# Side-chain changes in a minibinder against a YugN-like protein

The binder covers a surface of the YugN-like family protein from Paenibacillus that is built mostly from strands and loops, where aromatic side chains lie among charged ones. The binder itself has 76 residues arranged in four helices.

Target sequence: MIIENSGLNGVQSELGHLDEAADKVGFVRWQWEYYRATYDLKLTDRTSGSEFFVRVNTRAIEGKLENPHTVLNIEAVYIGRSTFPHGLDYESPIPKHILETATQRLGQLKQQLV

Starting binder sequence: GNLSPENREILIGYIRMMLIREMGFSEEEAEEKLEDYRGMPTRKFRSIFYQNLDYLRESGLFPDSFLRALRRILDQ

The two are predicted to dock like this:
């Protein structure tokens, strides 16, 4: 599921600042190349035991991900169900309480970036 | 320890999976990025891989047993 109204799309931040903001909210960055970074937040549905990830995708627009002054642009925000080893399932319905929590956490992240 | 060429190719296969399935790369885009991994010094390859394993463990995206298996290959 795409979260189109997060207020994060197009926000730019230096890597070091975004890492600090993300860490305060509970997002964890991972990357496998120098120009795209993914920030993931795990949310567990206690009712079903299903795991969901709020995913903030970024692209380096100035510099490489080795440098804390590299400028990242937030490209998109997704939420999906964990389906290891097949990646996130963006098609399955998101429980209302999980989507509400995701929205709150994304709001907190945006507040850290202002 | 030194990373064997065979083990490096196994780990590159997992990076390919991550690029395509988790980062949305096309097969063509992934192959271009994998050439960077094939060409880089082994010390840099190991360093990047260790950092990503630590981040992935913290995120909880993958089971710990899977990440430990990858780390064992990396440590050979």
């Amino acid at each position: 599921m795409i979260i189109e109204n997060s207020g994060l799309n197009g926000v730019q931040s230096e890597l070091g600042h975004l890492d600090e903001a993300a860490d305060k909210v509970g997002f964890v960055r991972w990357q496998w190349e120098y120009y795209r970074a993914t920030y993931d937040l795990k949310l567990t549905d206690r009712t079903s035991g299903s795991e969901f990830f709020v995913r903030v995708n970024t692209r380096a627009i100035e510099g490489k991900l080795e440098n804390p002054h590299t400028v990242l642009n937030i490209e998109a925000v997704y939420i999906g169900r964990s389906t290891f080893p097949h990646g996130l399932d963006y098609e399955s319905p998101i429980p209302k309480h999980i989507l509400e929590t995701a929205t709150q956490r994304l709001g907190q992240l945006k507040q850290q970036l202002v | 320890g030194n990373l064997s060429p065979e083990n490096r190719e196994i780990l590159i296969g997992y990076i390919r999976m991550m690029l395509i399935r988790e980062m949305g790369f096309s097969e063509e885009e992934a192959e271009e990025k994998l050439e960077d991994y094939r060409g880089m010094p082994t010390r840099k390859f190991r360093s990047i891989f260790y950092q990503n394993l630590d981040y992935l463990r913290e995120s909880g995206l993958f089971p710990d047993s899977f990440l430990r298996a990858l780390r064992r290959i990396l440590d050979q």

At the start, the binder's first three helices gather around target Trp30 and Trp32, with target Glu33 and Arg36 nearby. Helix 3 also passes over target Val28, while the following loop and helix 4 reach target Phe84.

All structures here are predicted by computer, and each outcome is calculated from the modelled interface, not measured. Each round is compared with the parent, the best design so far.

## 1. E58F

E58F is predicted to be very harmful, so the starting design remains the parent. Binder Glu58, in helix 3, rests against target Val28, close to the like charge of target Asp23. Phenylalanine would remove that repulsion, yet the variant cannot be placed reliably on the target. Perhaps a rigid ring fits poorly here.

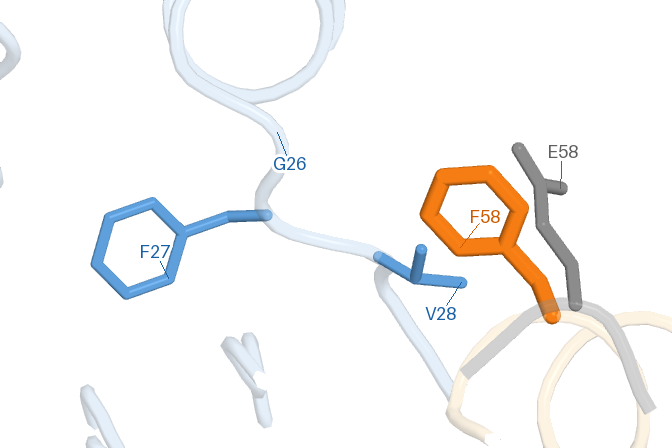
E58F laid onto the parent's pose near target Gly26, Phe27 and Val28, with the old side chain gray, the new one orange and target residues blue. Only one of the repeated predictions is pictured each time, with dashes for its possible hydrogen bonds; the text goes by what most predictions agree on, which may be fewer bonds.

## 2. M18F/N52Y

M18F/N52Y ranks lower and is set aside. In the parent, Met18 of helix 1 touches target Trp30 and Trp32, while Asn52 of helix 3 hydrogen-bonds to the backbone of target Gln31 and lies against Trp32. The variant has no dependable binding arrangement. The added rings may crowd the tryptophans, but this round cannot separate their effects.

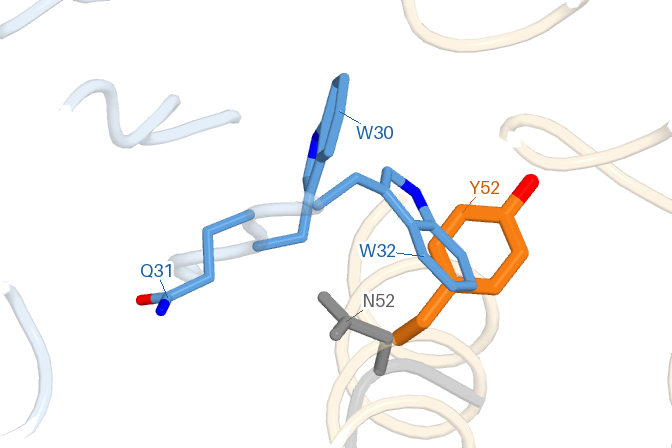
N52Y laid onto the parent's pose, with target Trp30, Gln31 and Trp32.

## 3. Q51D/Y55A

With Q51D/Y55A, predicted affinity increases, and both helix 3 changes are carried forward. Binder Tyr55 contacts target Arg29 and Trp30, whereas the much smaller alanine touches only Trp30. Position 51 makes no consistent target contact as either glutamine or aspartate. The tyrosine ring appears dispensable, but the contacts do not explain the gain, and neither change can take the credit alone.

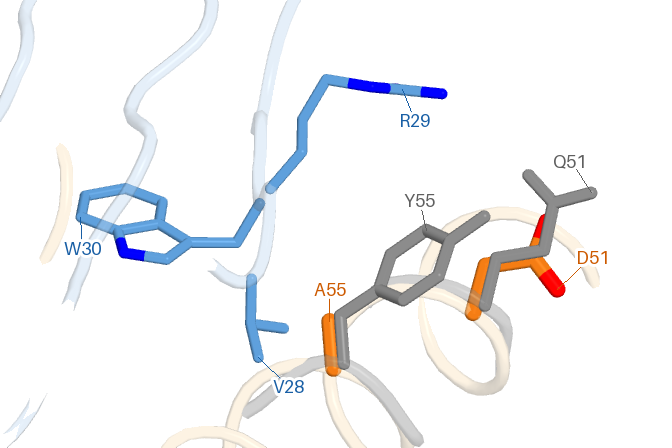
Y55A and Q51D, with target Val28, Arg29 and Trp30.

## 4. S59W

The S59W variant is predicted to bind far worse and is dropped. Binder Ser59 sits at the end of helix 3 against target Val28. With tryptophan there, the binder's placement becomes uncertain, suggesting that a space suited to serine cannot hold the largest side chain.

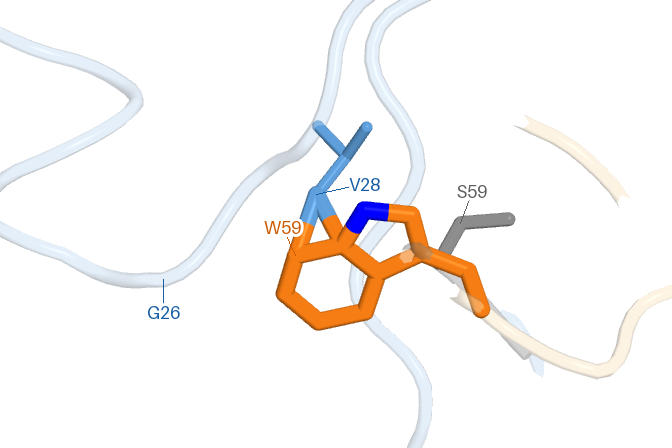
S59W, with target Gly26 and Val28.

## 5. G60P

G60P ranks far lower, leaving the parent unchanged. Binder Gly60, in the loop after helix 3, only grazes target Lys42, Glu51 and Phe53, and the proline variant yields no trustworthy complex. With so little contact to lose, backbone shape is the likelier cause: glycine allows turns that proline's ring forbids.

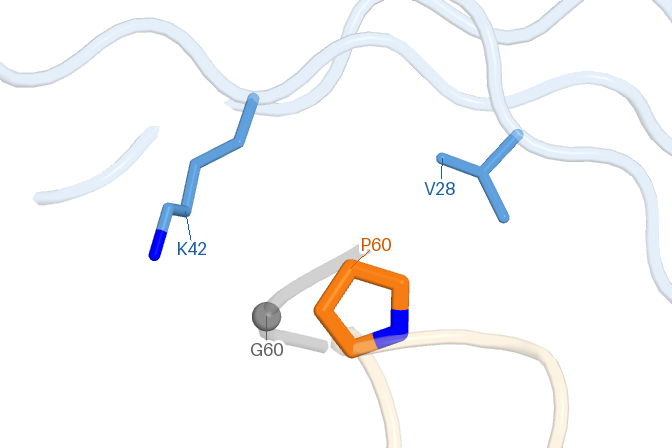
G60P, with target Val28 and Lys42.

## 6. E58M/F66I

E58M/F66I is predicted to be harmless, but brings no clear gain and is not kept. Binder Met58 retains the contact with target Val28 and removes the like charge near target Asp23. In helix 4, Ile66 meets target Phe84 as phenylalanine does. Both hydrophobic replacements seem tolerated, although opposing effects could cancel.

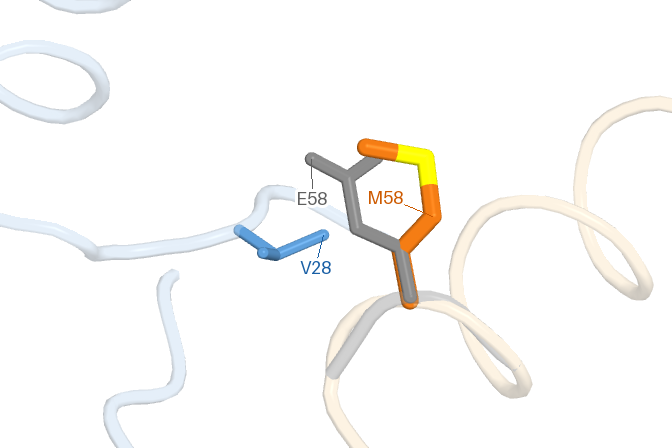
E58M, with target Val28.

## 7. N52Y

N52Y alone is predicted to bind more weakly, so the parent keeps Asn52. Tyrosine still touches target Trp32, but hydrogen-bonds to that residue's backbone instead of Gln31's, and the binder shifts.

In the new position, binder Met17 reaches target His86, binder Leu19 meets target Trp32, and binder Met23 gains a backbone hydrogen bond with target Arg36. Meanwhile, binder Arg21 loses its hydrogen bond to the backbone of target Pro85, binder Ala55 leaves target Trp30, and binder Glu58 moves away from target Asp23. The longer side chain seems to force a rearrangement whose new contacts do not repay those lost.

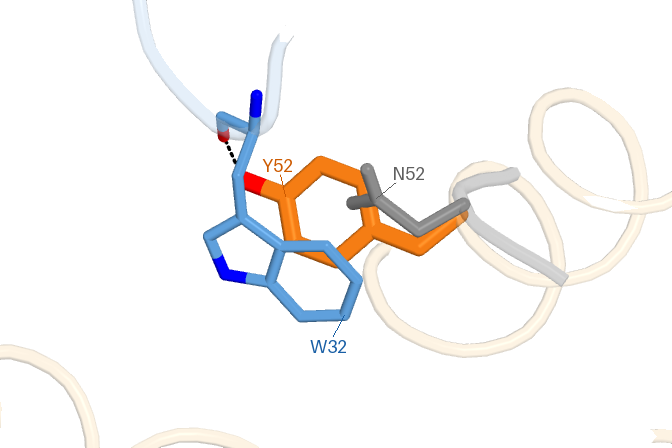
N52Y beside target Trp32, with the parent laid onto the new pose.

## 8. I15V/E22A

Predicted affinity decreases sharply with I15V/E22A, and neither helix 1 change is kept. Binder Ile15 touches target Trp32. Binder Glu22 lies against target Trp30 and forms both a salt bridge and a backbone hydrogen bond with target Arg55. The variant has no reliable placement. Alanine cannot make the salt bridge and valine offers less hydrophobic surface, so either change, or both, could be responsible.

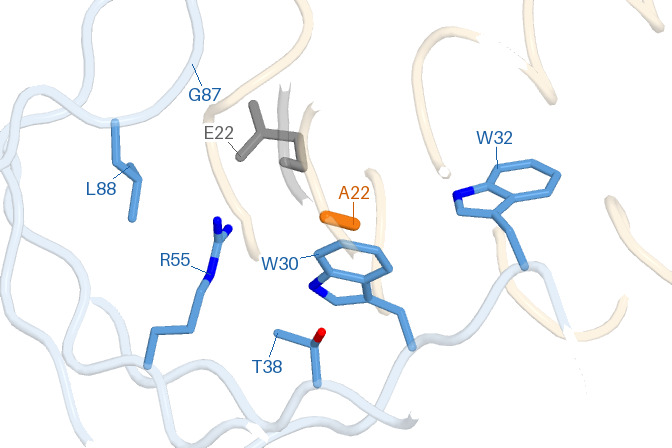
E22A laid onto the parent's pose, with target residues including Trp30, Trp32 and Arg55.

## 9. Y37I/N52M

Y37I/N52M is predicted to be very harmful, and the parent stands. Binder Tyr37, in helix 2, and Asn52 both touch target Trp32, and they hydrogen-bond to the target backbone at Trp32 and Gln31, respectively. Isoleucine and methionine side chains cannot replace those bonds, which may be why no convincing complex emerges.

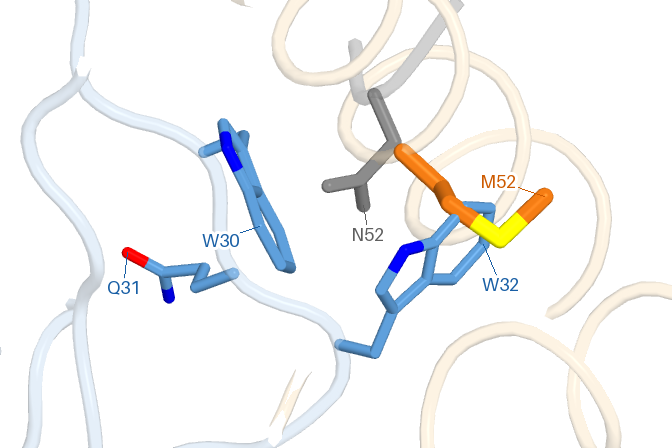
N52M laid onto the parent's pose, with target Trp30, Gln31 and Trp32.

## 10. K33V

The K33V variant is predicted to bind far more tightly and becomes the parent. Binder Lys33, in helix 2, lies against target Glu33 and forms a salt bridge with it. Valine keeps the contact without the charge pairing, so the contacts alone do not account for the gain. One possibility is that the bridge is worth little once the costs of shedding water and restraining a flexible lysine are paid, while compact valine fits at less expense.

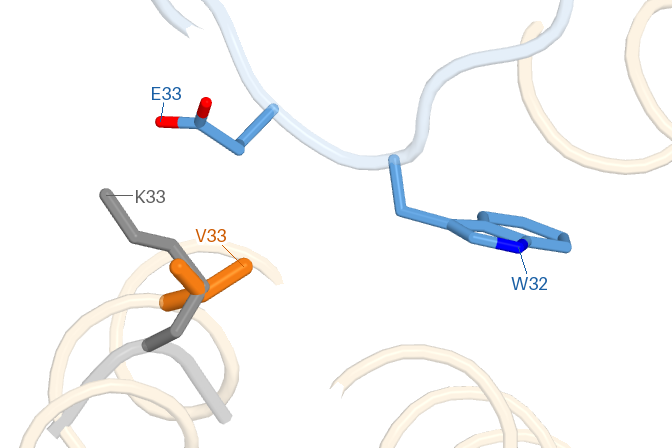
K33V, with target Trp32 and Glu33.

## 11. L61W

L61W ranks far lower and is not adopted. Binder Leu61, in the loop after helix 3, nestles against target Trp30 and Phe53. Tryptophan keeps Phe53 but exchanges Trp30 for target Ser82, Gly87 and Leu88. Elsewhere, binder Lys44 loses its hydrogen bond to target Tyr34, and binder Glu58 no longer sits near target Asp23. The larger ring probably cannot occupy leucine's niche, and the surface it finds appears to be a poor substitute.

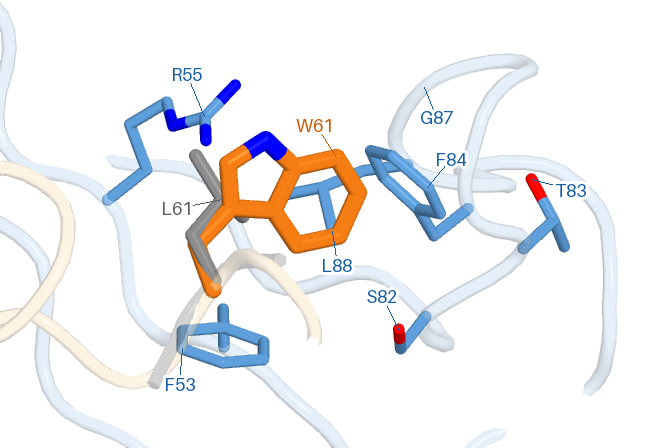
L61W, with target residues including Phe53, Ser82, Gly87 and Leu88.

## 12. E58R

E58R leaves predicted affinity about the same, so Glu58 stays. Arginine maintains the contact with target Val28 and removes the like-charge pairing with target Asp23. Together with round 6, this suggests that charge matters little here. Glutamate, methionine and arginine are all flexible, which may distinguish them from phenylalanine.

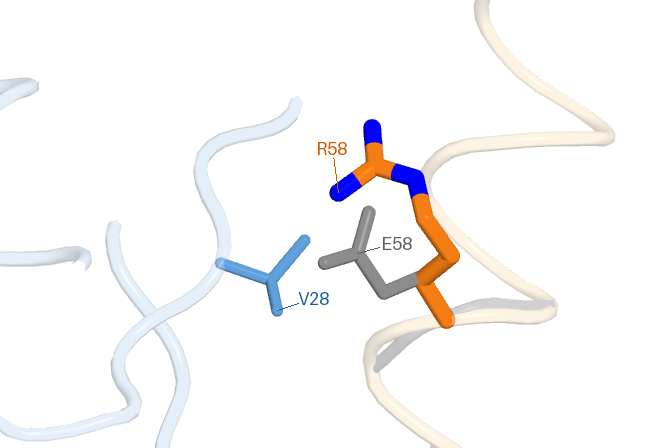
E58R, with target Val28.

## 13. Y14F

Y14F is predicted to be helpful and is carried forward. Binder Tyr14, in helix 1, has no consistent contact with the target, whereas phenylalanine settles against target Trp32. Removing the polar hydroxyl plausibly lets the ring join the hydrophobic cluster around that tryptophan.

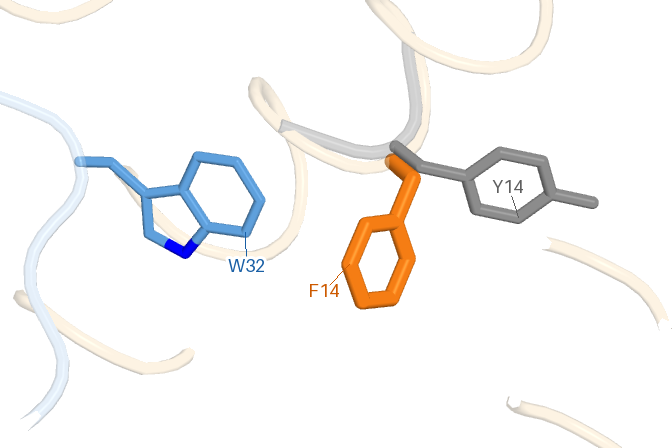
Y14F, with target Trp32.

## 14. N52V

With N52V, the binder is predicted to bind far worse, and the change is discarded. Valine is close to asparagine in size but lacks the amide that hydrogen-bonds to the backbone of target Gln31, and the variant's position on the target is uncertain. Every variant replacing binder Asn52 has ranked lower, suggesting that both its reach and its polarity matter.

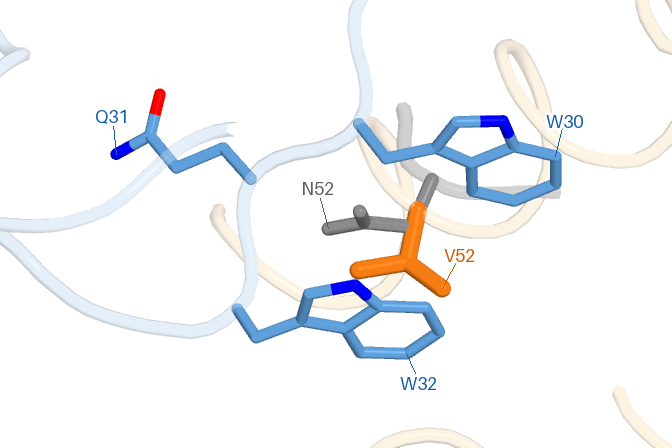
N52V, with target Trp30, Gln31 and Trp32.

## 15. F25W

F25W ranks about level with the parent, which is retained. Binder Phe25, in the loop between helices 1 and 2, lies against target Glu33 and Arg36. Tryptophan preserves these contacts, although binder Leu61 loses touch with target Trp30. There seems to be room for a larger ring, but no net benefit.

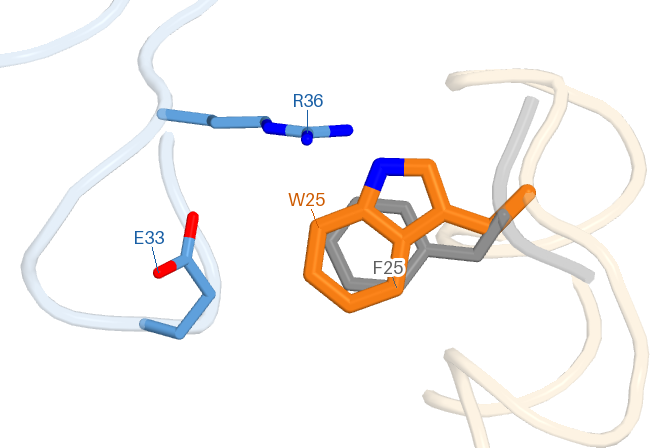
F25W, with target Glu33 and Arg36.

## 16. F25I

F25I is predicted to be harmless but no improvement, so Phe25 stays. Isoleucine touches target Arg36 but not Glu33, and binder Leu61 again parts from target Trp30. An aromatic ring therefore appears optional at this position.

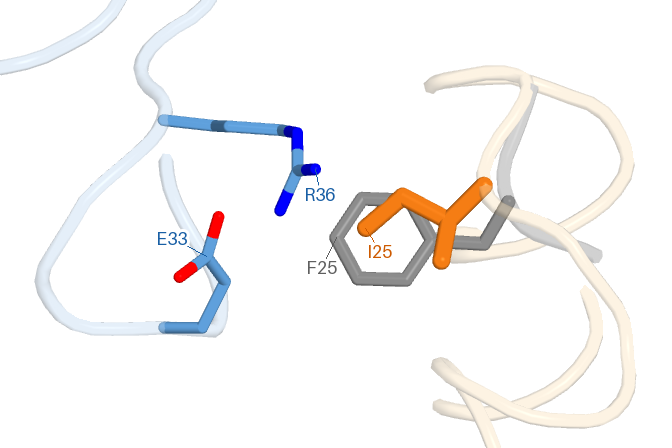
F25I, with target Glu33 and Arg36.

## The resulting design and the target's preferences

The best design is the parent from round 13. It carries Y14F/K33V/Q51D/Y55A, ranks far higher than the start, and has a confidently predicted interface.

Final binder sequence: GNLSPENREILIGFIRMMLIREMGFSEEEAEEVLEDYRGMPTRKFRSIFYDNLDALRESGLFPDSFLRALRRILDQ

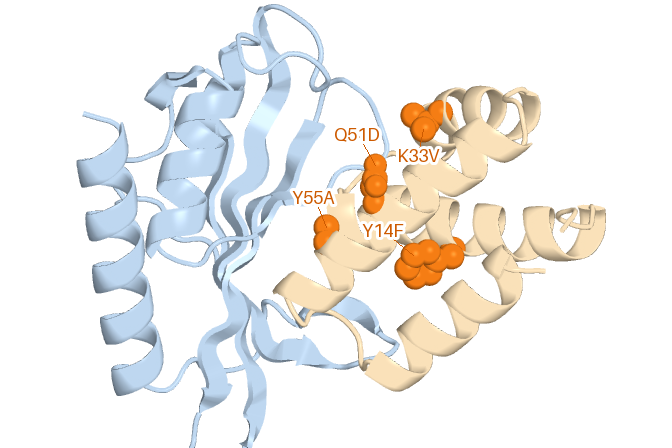
The whole final complex, with the target pale blue, the binder pale orange, and side chains that differ from the start as orange spheres.

The predictions favor a largely hydrophobic cradle for the target's Trp30 and Trp32. Binder Phe14, Ile15, Tyr37 and Phe49 meet Trp32, binder Ala55, Leu56 and Leu61 meet Trp30, and binder Met18 and Met23 span both. Binder Phe62, Pro63 and Phe66 cover target Phe84.

Polar contacts accompany this packing. Binder Asn52, bonded to the backbone of target Gln31, has the clearest support. Binder Tyr37 bonds to the backbone of target Trp32 and binder Glu22 pairs with target Arg55; both look worth keeping, though each is changed only alongside another residue.

Elsewhere on the binder, the predictions favor valine over lysine at position 33 and phenylalanine over tyrosine at 14. They accept alanine at 55 together with aspartate at 51, several hydrophobic shapes at 25, and flexible side chains of either charge at 58. They disfavor replacing Asn52, putting proline at 60, and introducing large aromatic rings at 58, 59 or 61.